The starting design is a nanobody (VHH) of 116 residues, set against a partly helical surface of its target, the tail completion protein gp17 from Dialister invisus. All structures and outcomes here come from a prediction model, and real binding may differ.

Target sequence: MALKIPFNAVQKALYELLSKGQTVPVTEHIPTGQEEFPYIWIGASNDVPENDNKTNDIHLLTQEIDLWSDQGGTLEINNIMNDVIFLVTHYKLRMPGYHVINTEVVSVASNGELYQDGFTAYHGKIILHFEIQQEVK

Starting nanobody, numbered sequentially rather than by an antibody scheme: EVQLVESGGGQVETGGSLRLSCQASGSIDDIDLMAWFRQRPGKEREFVATINNDDDSTTYGSSVKGRFTISRDNAKSTVYLQMNSLKPEDTAVYYCYALEDLERSWGQGTQVTVSS

Here is the predicted structure of the unmutated complex.
Amino acid sequence: MALKIPFNAVQKALYELLSKGQTVPVTEHIPTGQEEFPYIWIGASNDVPENDNKTNDIHLLTQEIDLWSDQGGTLEINNIMNDVIFLVTHYKLRMPGYHVINTEVVSVASNGELYQDGFTAYHGKIILHFEIQQEVK
Amino acid sequence: EVQLVESGGGQVETGGSLRLSCQASGSIDDIDLMAWFRQRPGKEREFVATINNDDDSTTYGSSVKGRFTISRDNAKSTVYLQMNSLKPEDTAVYYCYALEDLERSWGQGTQVTVSS
């Protein structure tokens, strides 16, 4: 069985879920600083295939989701993170070529950011683990 | 887009029970998941219960687990929320939520009032 990296399938499934399941705009591009707040970035991915010297069919994938908000202190960023967490933990993602065995929220954090011009925003980060089985074709 | 109509709200005494209904347009077998949320006076909307329509798995908010039960009736295209052992803190507007083809829909809400 040939190893297939699941990054495109995971990012596409998350993009579709988040773009349709809640109202805050979602991007897959590295933020340029021109984005209007609030927004969600489907961030870095890391895949560790669980090889036992005989199969490559299990992937342990870490996916970051980053969020920014500039309203109301922590209220807006927390509401956005709660919406994202609800979606990713209750919807069974479909990833062509892969079967999702498990989805886990590993960590949730937010921090205030103060910029040199006195502008303030909040940055949220959600770390997900997916356990994914590669399907035989 | 699926249309959602809630019913079954009303006034009940502490310790009582109510059953909420949410009727969906079309077949609920075509809906990926359905859920109940609520908004208590002066509070943000919060998660209550969900049912995944692929495998009927259910999840509950910690404040209602053991007291509330979500279920579905495919023949009636309806999802229910059975609320037992009601407390004044359960007073809220209850909203039905559905996700079909990844597209969200909300009902208009039904009021539940639990008196002391």

Binder residues from CDR1, CDR3 and the framework surround the target's Phe86. CDR2 meets the target's His90 and Lys92, while CDR3 also lies over its Tyr91 and the helix from Glu16 to Gly21. Each mutant is made from the best design so far, the template, and compared with it.

Problem: In CDR1, Asp32 touches the target's Tyr91, and Leu33 touches its Phe86 and Tyr91. In CDR3, Asp101 grazes the target's Lys20. What do D32K, L33W and D101K do together?

Solution: The mutant comes out far behind in the prediction, with no reliable placement on the target. Tryptophan may be too bulky, or the two charge reversals unfavorable, but these effects cannot be separated.

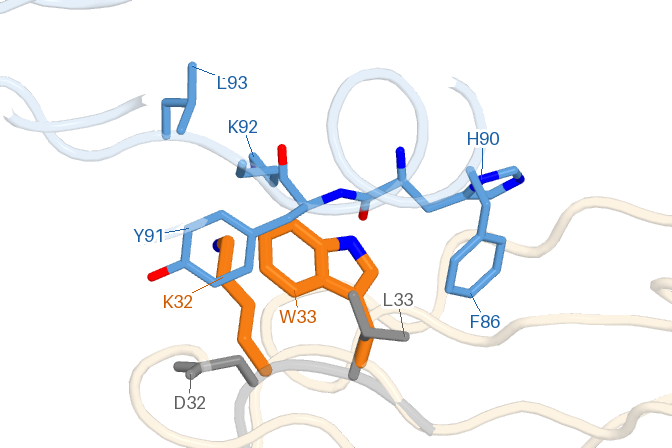
L33W and D32K, laid onto the template's pose near target Phe86, His90 and Tyr91, with old side chains gray, new ones orange and target residues blue. Dashes in these pictures mark polar contacts in a single prediction; the text goes by what most predictions agree on, which may be fewer bonds.

Problem: Leu102 in CDR3 rests against the target's Glu16, Leu17, Lys20 and Tyr91, and forms a backbone hydrogen bond with its Gly21. How does L102N fare?

Solution: It is predicted to be very harmful, and the binding arrangement becomes uncertain. Asparagine is close to leucine in size but polar, so it probably suits this patch of rings and hydrocarbon chains poorly.

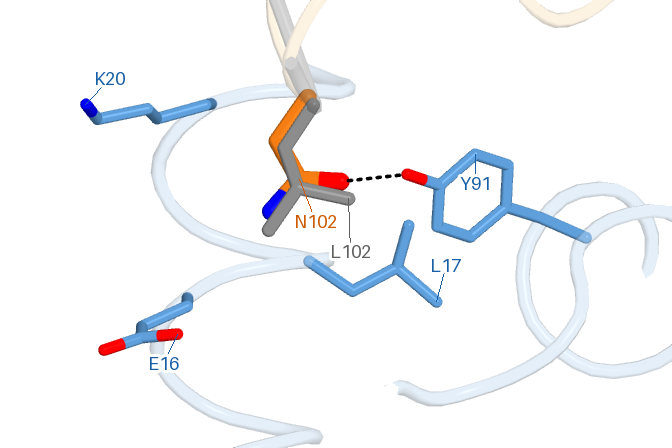
L102N beside target Glu16, Leu17, Lys20 and Tyr91.

Problem: Leu99, also in CDR3, leans on the target's Tyr91. What follows from L99A?

Solution: The mutant falls far behind, and the model cannot settle on how it docks. Alanine's single methyl group probably leaves a gap where leucine covers the ring.

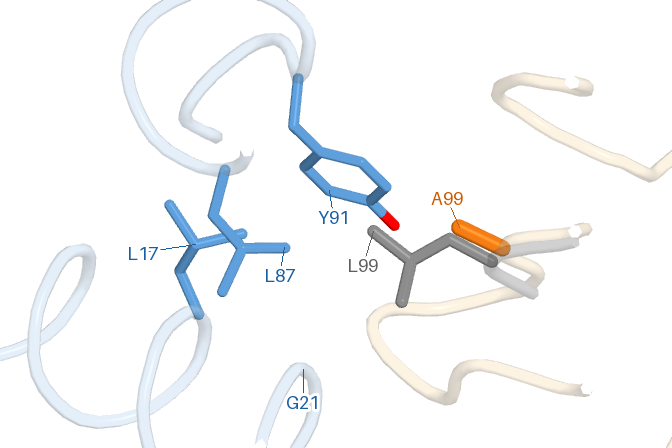
L99A with target Leu17, Gly21, Leu87 and Tyr91.

Problem: Ala35 in CDR1 and Tyr97 in CDR3 both touch the target's Phe86, and Leu99 touches its Tyr91. What about combining A35I, Y97S and L99F?

Solution: The combination is predicted to be very harmful and yields no dependable pose. Two side chains grow while another shrinks, which may spoil the fit, though no single substitution can be blamed.

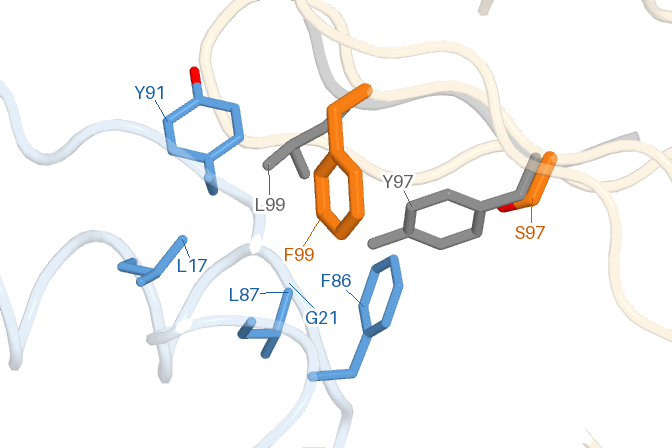
L99F and Y97S near target Phe86, Leu87 and Tyr91.

Problem: Leu33 contacts two aromatic rings, the target's Phe86 and Tyr91. What does L33F do on its own?

Solution: It puts the mutant far behind in the prediction, without a trustworthy pose. Phenylalanine is hydrophobic too, so the likely trouble is shape: its rigid ring may not fit leucine's space.

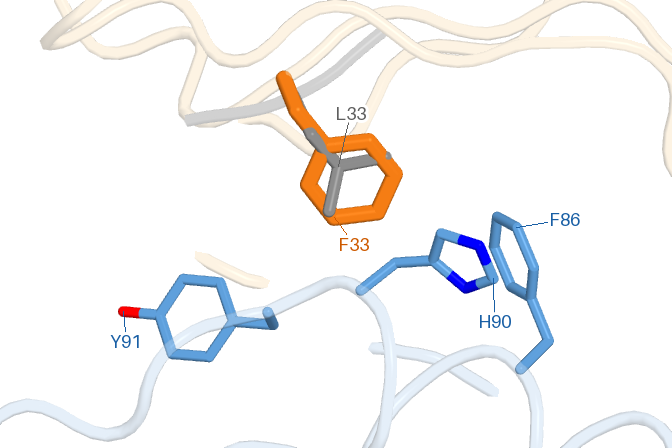
L33F among target Phe86, His90 and Tyr91.

Problem: Asn52 in CDR2 forms a hydrogen bond to the backbone of the target's His90. What happens with N52G?

Solution: The substitution is predicted to be harmless, though no improvement, so the template stays. Glycine makes no lasting contact, and the binder's Ala35 loses touch with the target's Phe86. The hydrogen bond appears dispensable, perhaps because water can take its place.

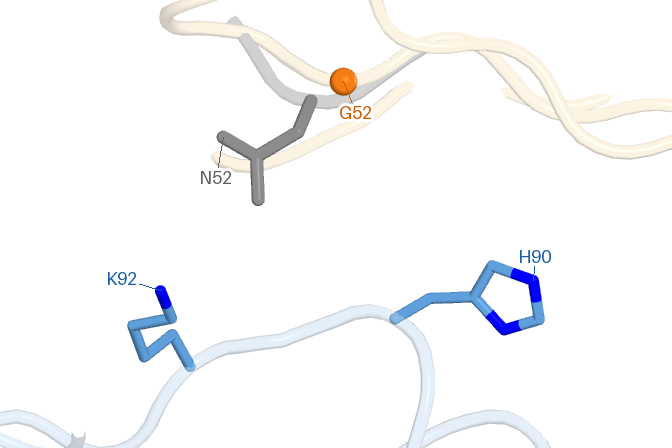
N52G next to target His90 and Lys92.

Problem: Tyr97 lies against the target's Phe86. Y97F removes only its hydroxyl group. Does that matter?

Solution: The mutant comes out ahead in the prediction and becomes the template. Phe97 keeps the contact with Phe86, while the binder's Arg104 gains a hydrogen bond to the backbone of the target's Lys20 and a contact with its Gln22. Losing the hydroxyl may let CDR3 settle more closely.

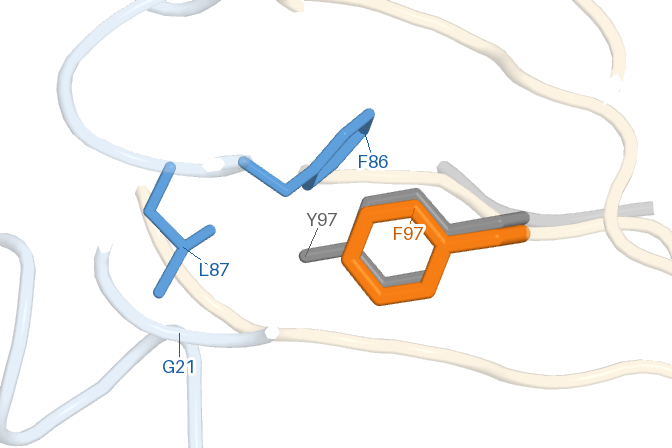
Y97F with target Gly21, Phe86 and Leu87.

Problem: Asp32 touches the target's Tyr91, and Glu103 in CDR3 touches its Lys20. Arg104 forms hydrogen bonds to that lysine's backbone and lies along the target's Gly21, Gln22 and Thr23. What do D32Q, E103H and R104L bring?

Solution: Together they are predicted to be very harmful, leaving the nanobody's position unresolved. Leucine cannot make arginine's side-chain hydrogen bond, but two acidic groups also disappear, so the cause remains open.

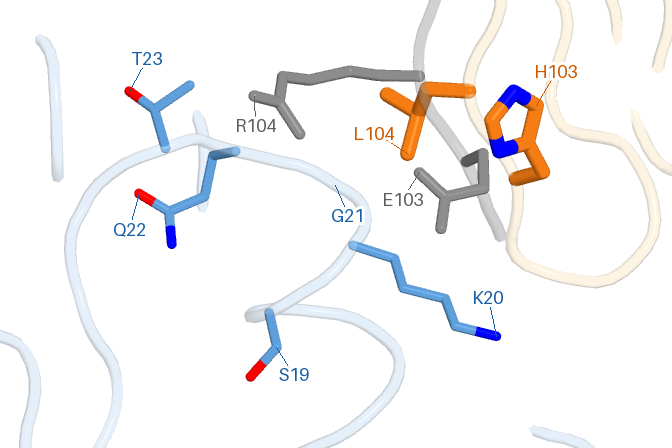
R104L and E103H along target Ser19 to Thr23.

Problem: Asp29 in CDR1 has no regular contact, Phe97 meets the target's Phe86, and Arg104 follows the target from Lys20 to Thr23. How does a mutant with D29E, F97Y and R104F compare?

Solution: It comes out behind in the prediction. Glu29 stays clear of the target, and Tyr97 keeps Phe86 while adding a hydrogen bond to the backbone of the target's Gly21. Phe104 covers the same stretch as arginine without its hydrogen bonds, and the binder's Leu33, Leu99 and Glu103 each lose a contact, though Leu33 gains another. Those lost bonds may matter, but reversing the helpful Y97F could also explain the result.

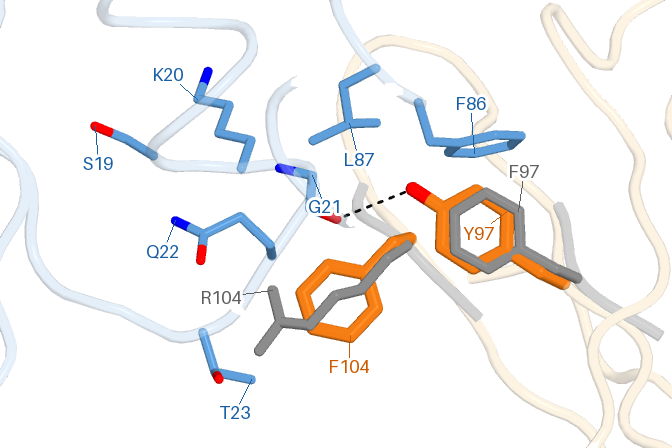
R104F and F97Y near target Lys20 to Thr23, Phe86 and Leu87.

Problem: In the template, Leu102 sits against the target's Glu16, Leu17, Lys20 and Tyr91. What is the effect of L102M?

Solution: It is predicted to be very helpful and joins Y97F in the template. Met102 touches the same four residues and restores the backbone hydrogen bond with the target's Gly21, while the binder's Glu103 leaves Lys20. The unbranched, flexible side chain may fit better, although such similar contacts hardly explain so large a gain.

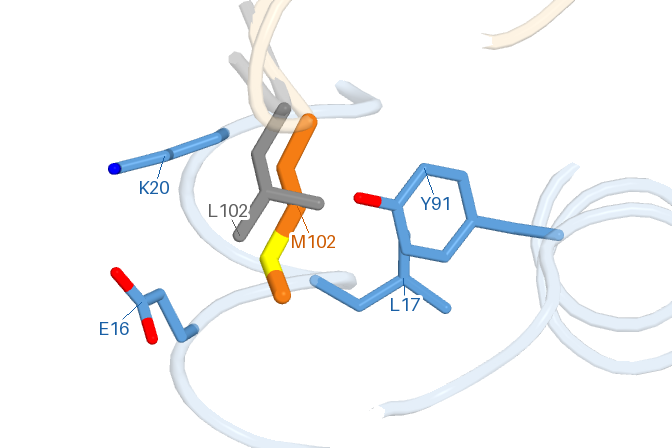
L102M against target Glu16, Leu17, Lys20 and Tyr91.

Problem: Leu33 now reaches the target's Phe86, His90 and Tyr91. How does the smaller side chain of L33V fare?

Solution: This mutant lands far behind in the prediction. Val33 retains only Tyr91, and the binder's Arg104 loses a hydrogen bond to the backbone of the target's Gln22. A new salt bridge from Asp32 to the target's Arg94 does not compensate. With valine apparently too short and phenylalanine too bulky, the site seems to need leucine's dimensions.

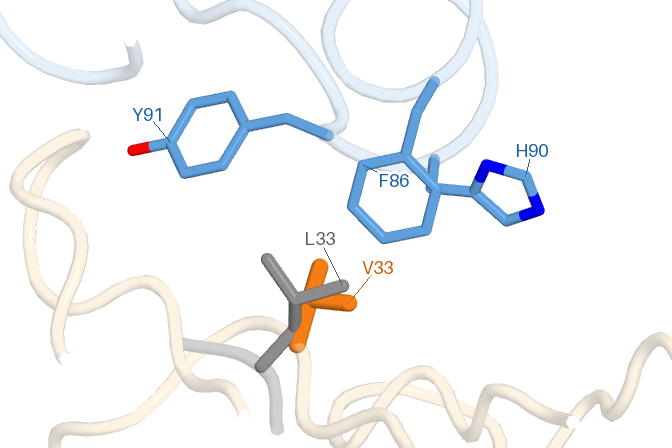
L33V facing target Phe86, His90 and Tyr91.

Problem: Met34 in CDR1 and Glu100 in CDR3 make no consistent target contact. Met102 touches the target's Glu16, Leu17, Lys20 and Tyr91, with a backbone bond to its Gly21. What comes of M34V, E100K and M102P?

Solution: The mutant comes out ahead in the prediction, and all three substitutions are carried forward. Val34 and Lys100 remain out of contact. Pro102 keeps the four neighbors but, lacking an amide hydrogen, loses the bond to Gly21. The binder's Asp101 gains a backbone hydrogen bond to the target's Lys20, and Asp32 a salt bridge with the target's Arg94. Proline may stiffen the loop usefully, but the credit belongs to the set.

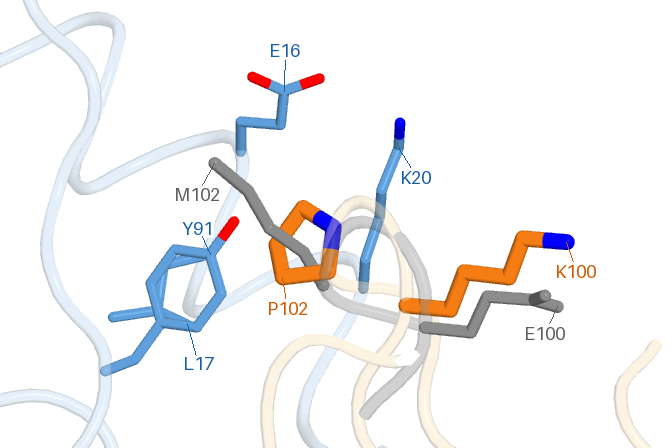
M102P and E100K near target Glu16, Leu17, Lys20 and Tyr91.

Problem: Asn52 still forms its hydrogen bond to the backbone of the target's His90. What does N52E do?

Solution: It is predicted to be very harmful, and no convincing pose emerges. Since glycine is tolerated in an earlier template, losing the bond is unlikely to be the whole reason. More plausibly, a longer, charged side chain fits badly against the target backbone and near the binder's own Asp54 and Asp55.

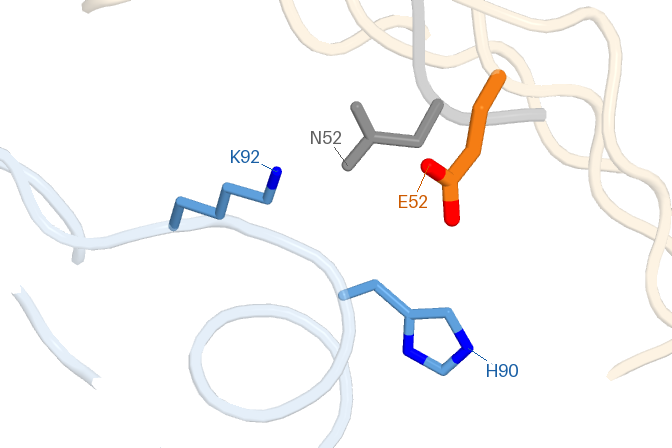
N52E beside target His90 and Lys92.

Problem: Pro102 nestles against the target's Glu16, Leu17, Lys20 and Tyr91. P102L returns the starting residue. Where does that leave the design?

Solution: It ends up far behind in the prediction. Leucine touches the same residues and recovers the backbone bond with the target's Gly21, but Asp101 loses its backbone bond to Lys20. Proline therefore beats leucine in this template, perhaps by holding the loop's shape. The Gly21 bond alone evidently guarantees little.

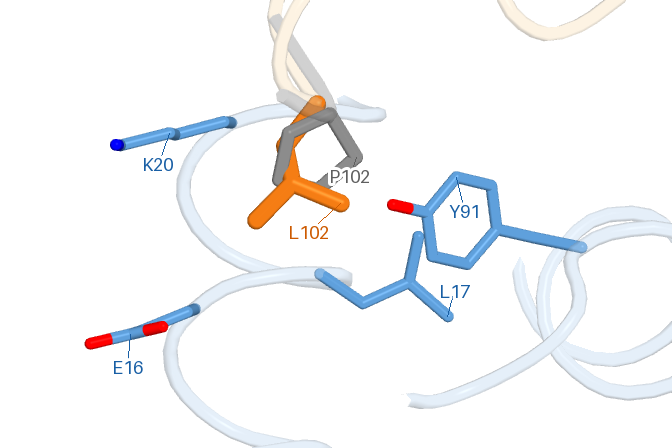
P102L with target Glu16, Leu17, Lys20 and Tyr91.

Problem: Asp32 touches the target's Tyr91 and forms a salt bridge with its Arg94. What does the extra methylene of D32E change?

Solution: The substitution is predicted to be harmless but no better, and the template is kept. Glu32 preserves both interactions and adds a hydrogen bond to Tyr91. Either acid seems able to serve here.

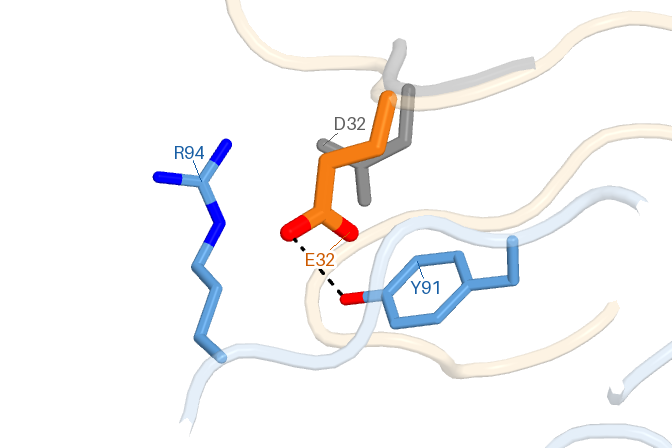
D32E next to target Tyr91 and Arg94.

Problem: From the same Asp32, in contact with the target's Tyr91 and Arg94, how does D32T fare?

Solution: The mutant comes out behind in the prediction. Thr32 still touches Tyr91, but an uncharged side chain cannot form the salt bridge. Taken with glutamate, this suggests that the negative charge matters.

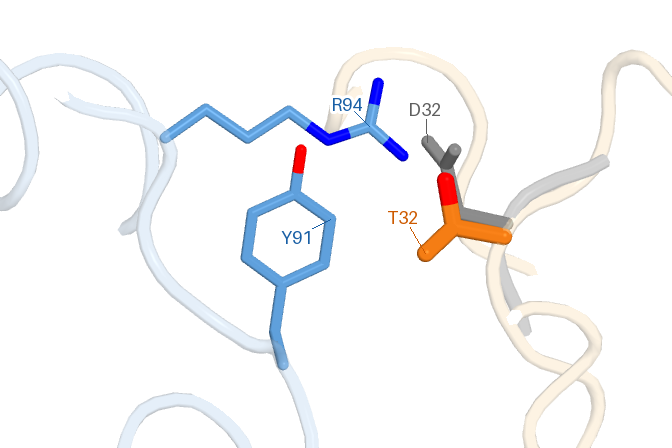
D32T next to target Tyr91 and Arg94.

Problem: Phe97 rests on the target's Phe86. What is the effect of F97S?

Solution: It is predicted to be harmful. Ser97 has no stable contact, and Leu33 also leaves Phe86. The binder's Arg45 loses its salt bridge with the target's Asp83. Arg104 shifts onto Asp83 and Phe86, giving up a hydrogen bond to the backbone of the target's Lys20. The ring at position 97 probably supports its neighbors as well as covering Phe86.

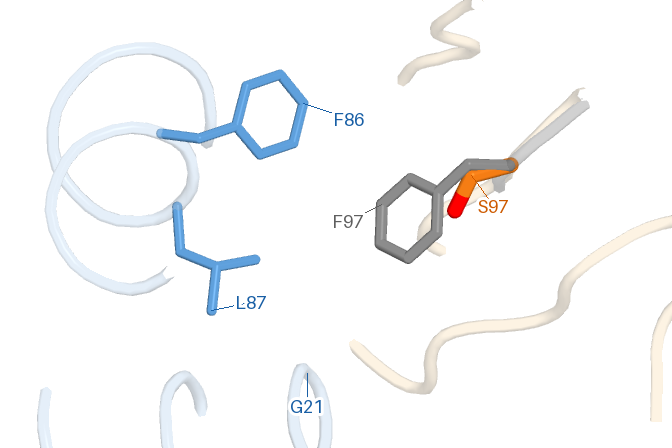
F97S with target Gly21, Phe86 and Leu87.

The best design overall carries M34V, Y97F, E100K and L102P relative to the start. It comes out far ahead of the starting design in the prediction, with a confidently modelled interface.

Final sequence: EVQLVESGGGQVETGGSLRLSCQASGSIDDIDLVAWFRQRPGKEREFVATINNDDDSTTYGSSVKGRFTISRDNAKSTVYLQMNSLKPEDTAVYYCFALKDPERSWGQGTQVTVSS

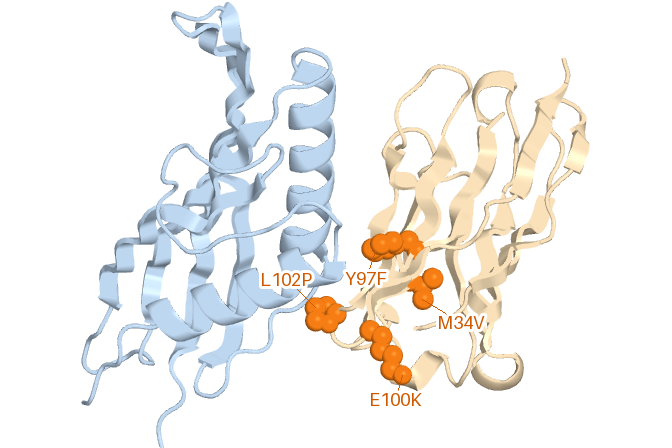
The final complex, with the target pale blue, the binder pale orange and the side chains that differ from the start as orange spheres.

What does this target want from a binder? The predictions favor a closely fitted hydrophobic center over its Phe86, Leu87, His90 and Tyr91. On the binder, that means leucine at 33 and 99 and phenylalanine at 97, with Ala35, Phe37 and Phe47 completing the ring of contacts around Phe86. Against the target's Glu16, Leu17, Lys20 and Tyr91, position 102 does best with methionine or, alongside Val34 and Lys100, proline.

Around this center, the predictions favor aspartate or glutamate at binder position 32, facing the target's Arg94. The best design also keeps Arg104 bonded to the target's backbone at Lys20 and Gln22, Arg45 paired with the target's Asp83, and Asp54 and Asp55 paired with its Lys92, though none of these is tested alone. The predictions argue against resizing Leu33, shrinking 97 or 99, removing the charge at 32, placing asparagine at 102 or returning it to leucine, and putting glutamate at 52, where asparagine or glycine is tolerated.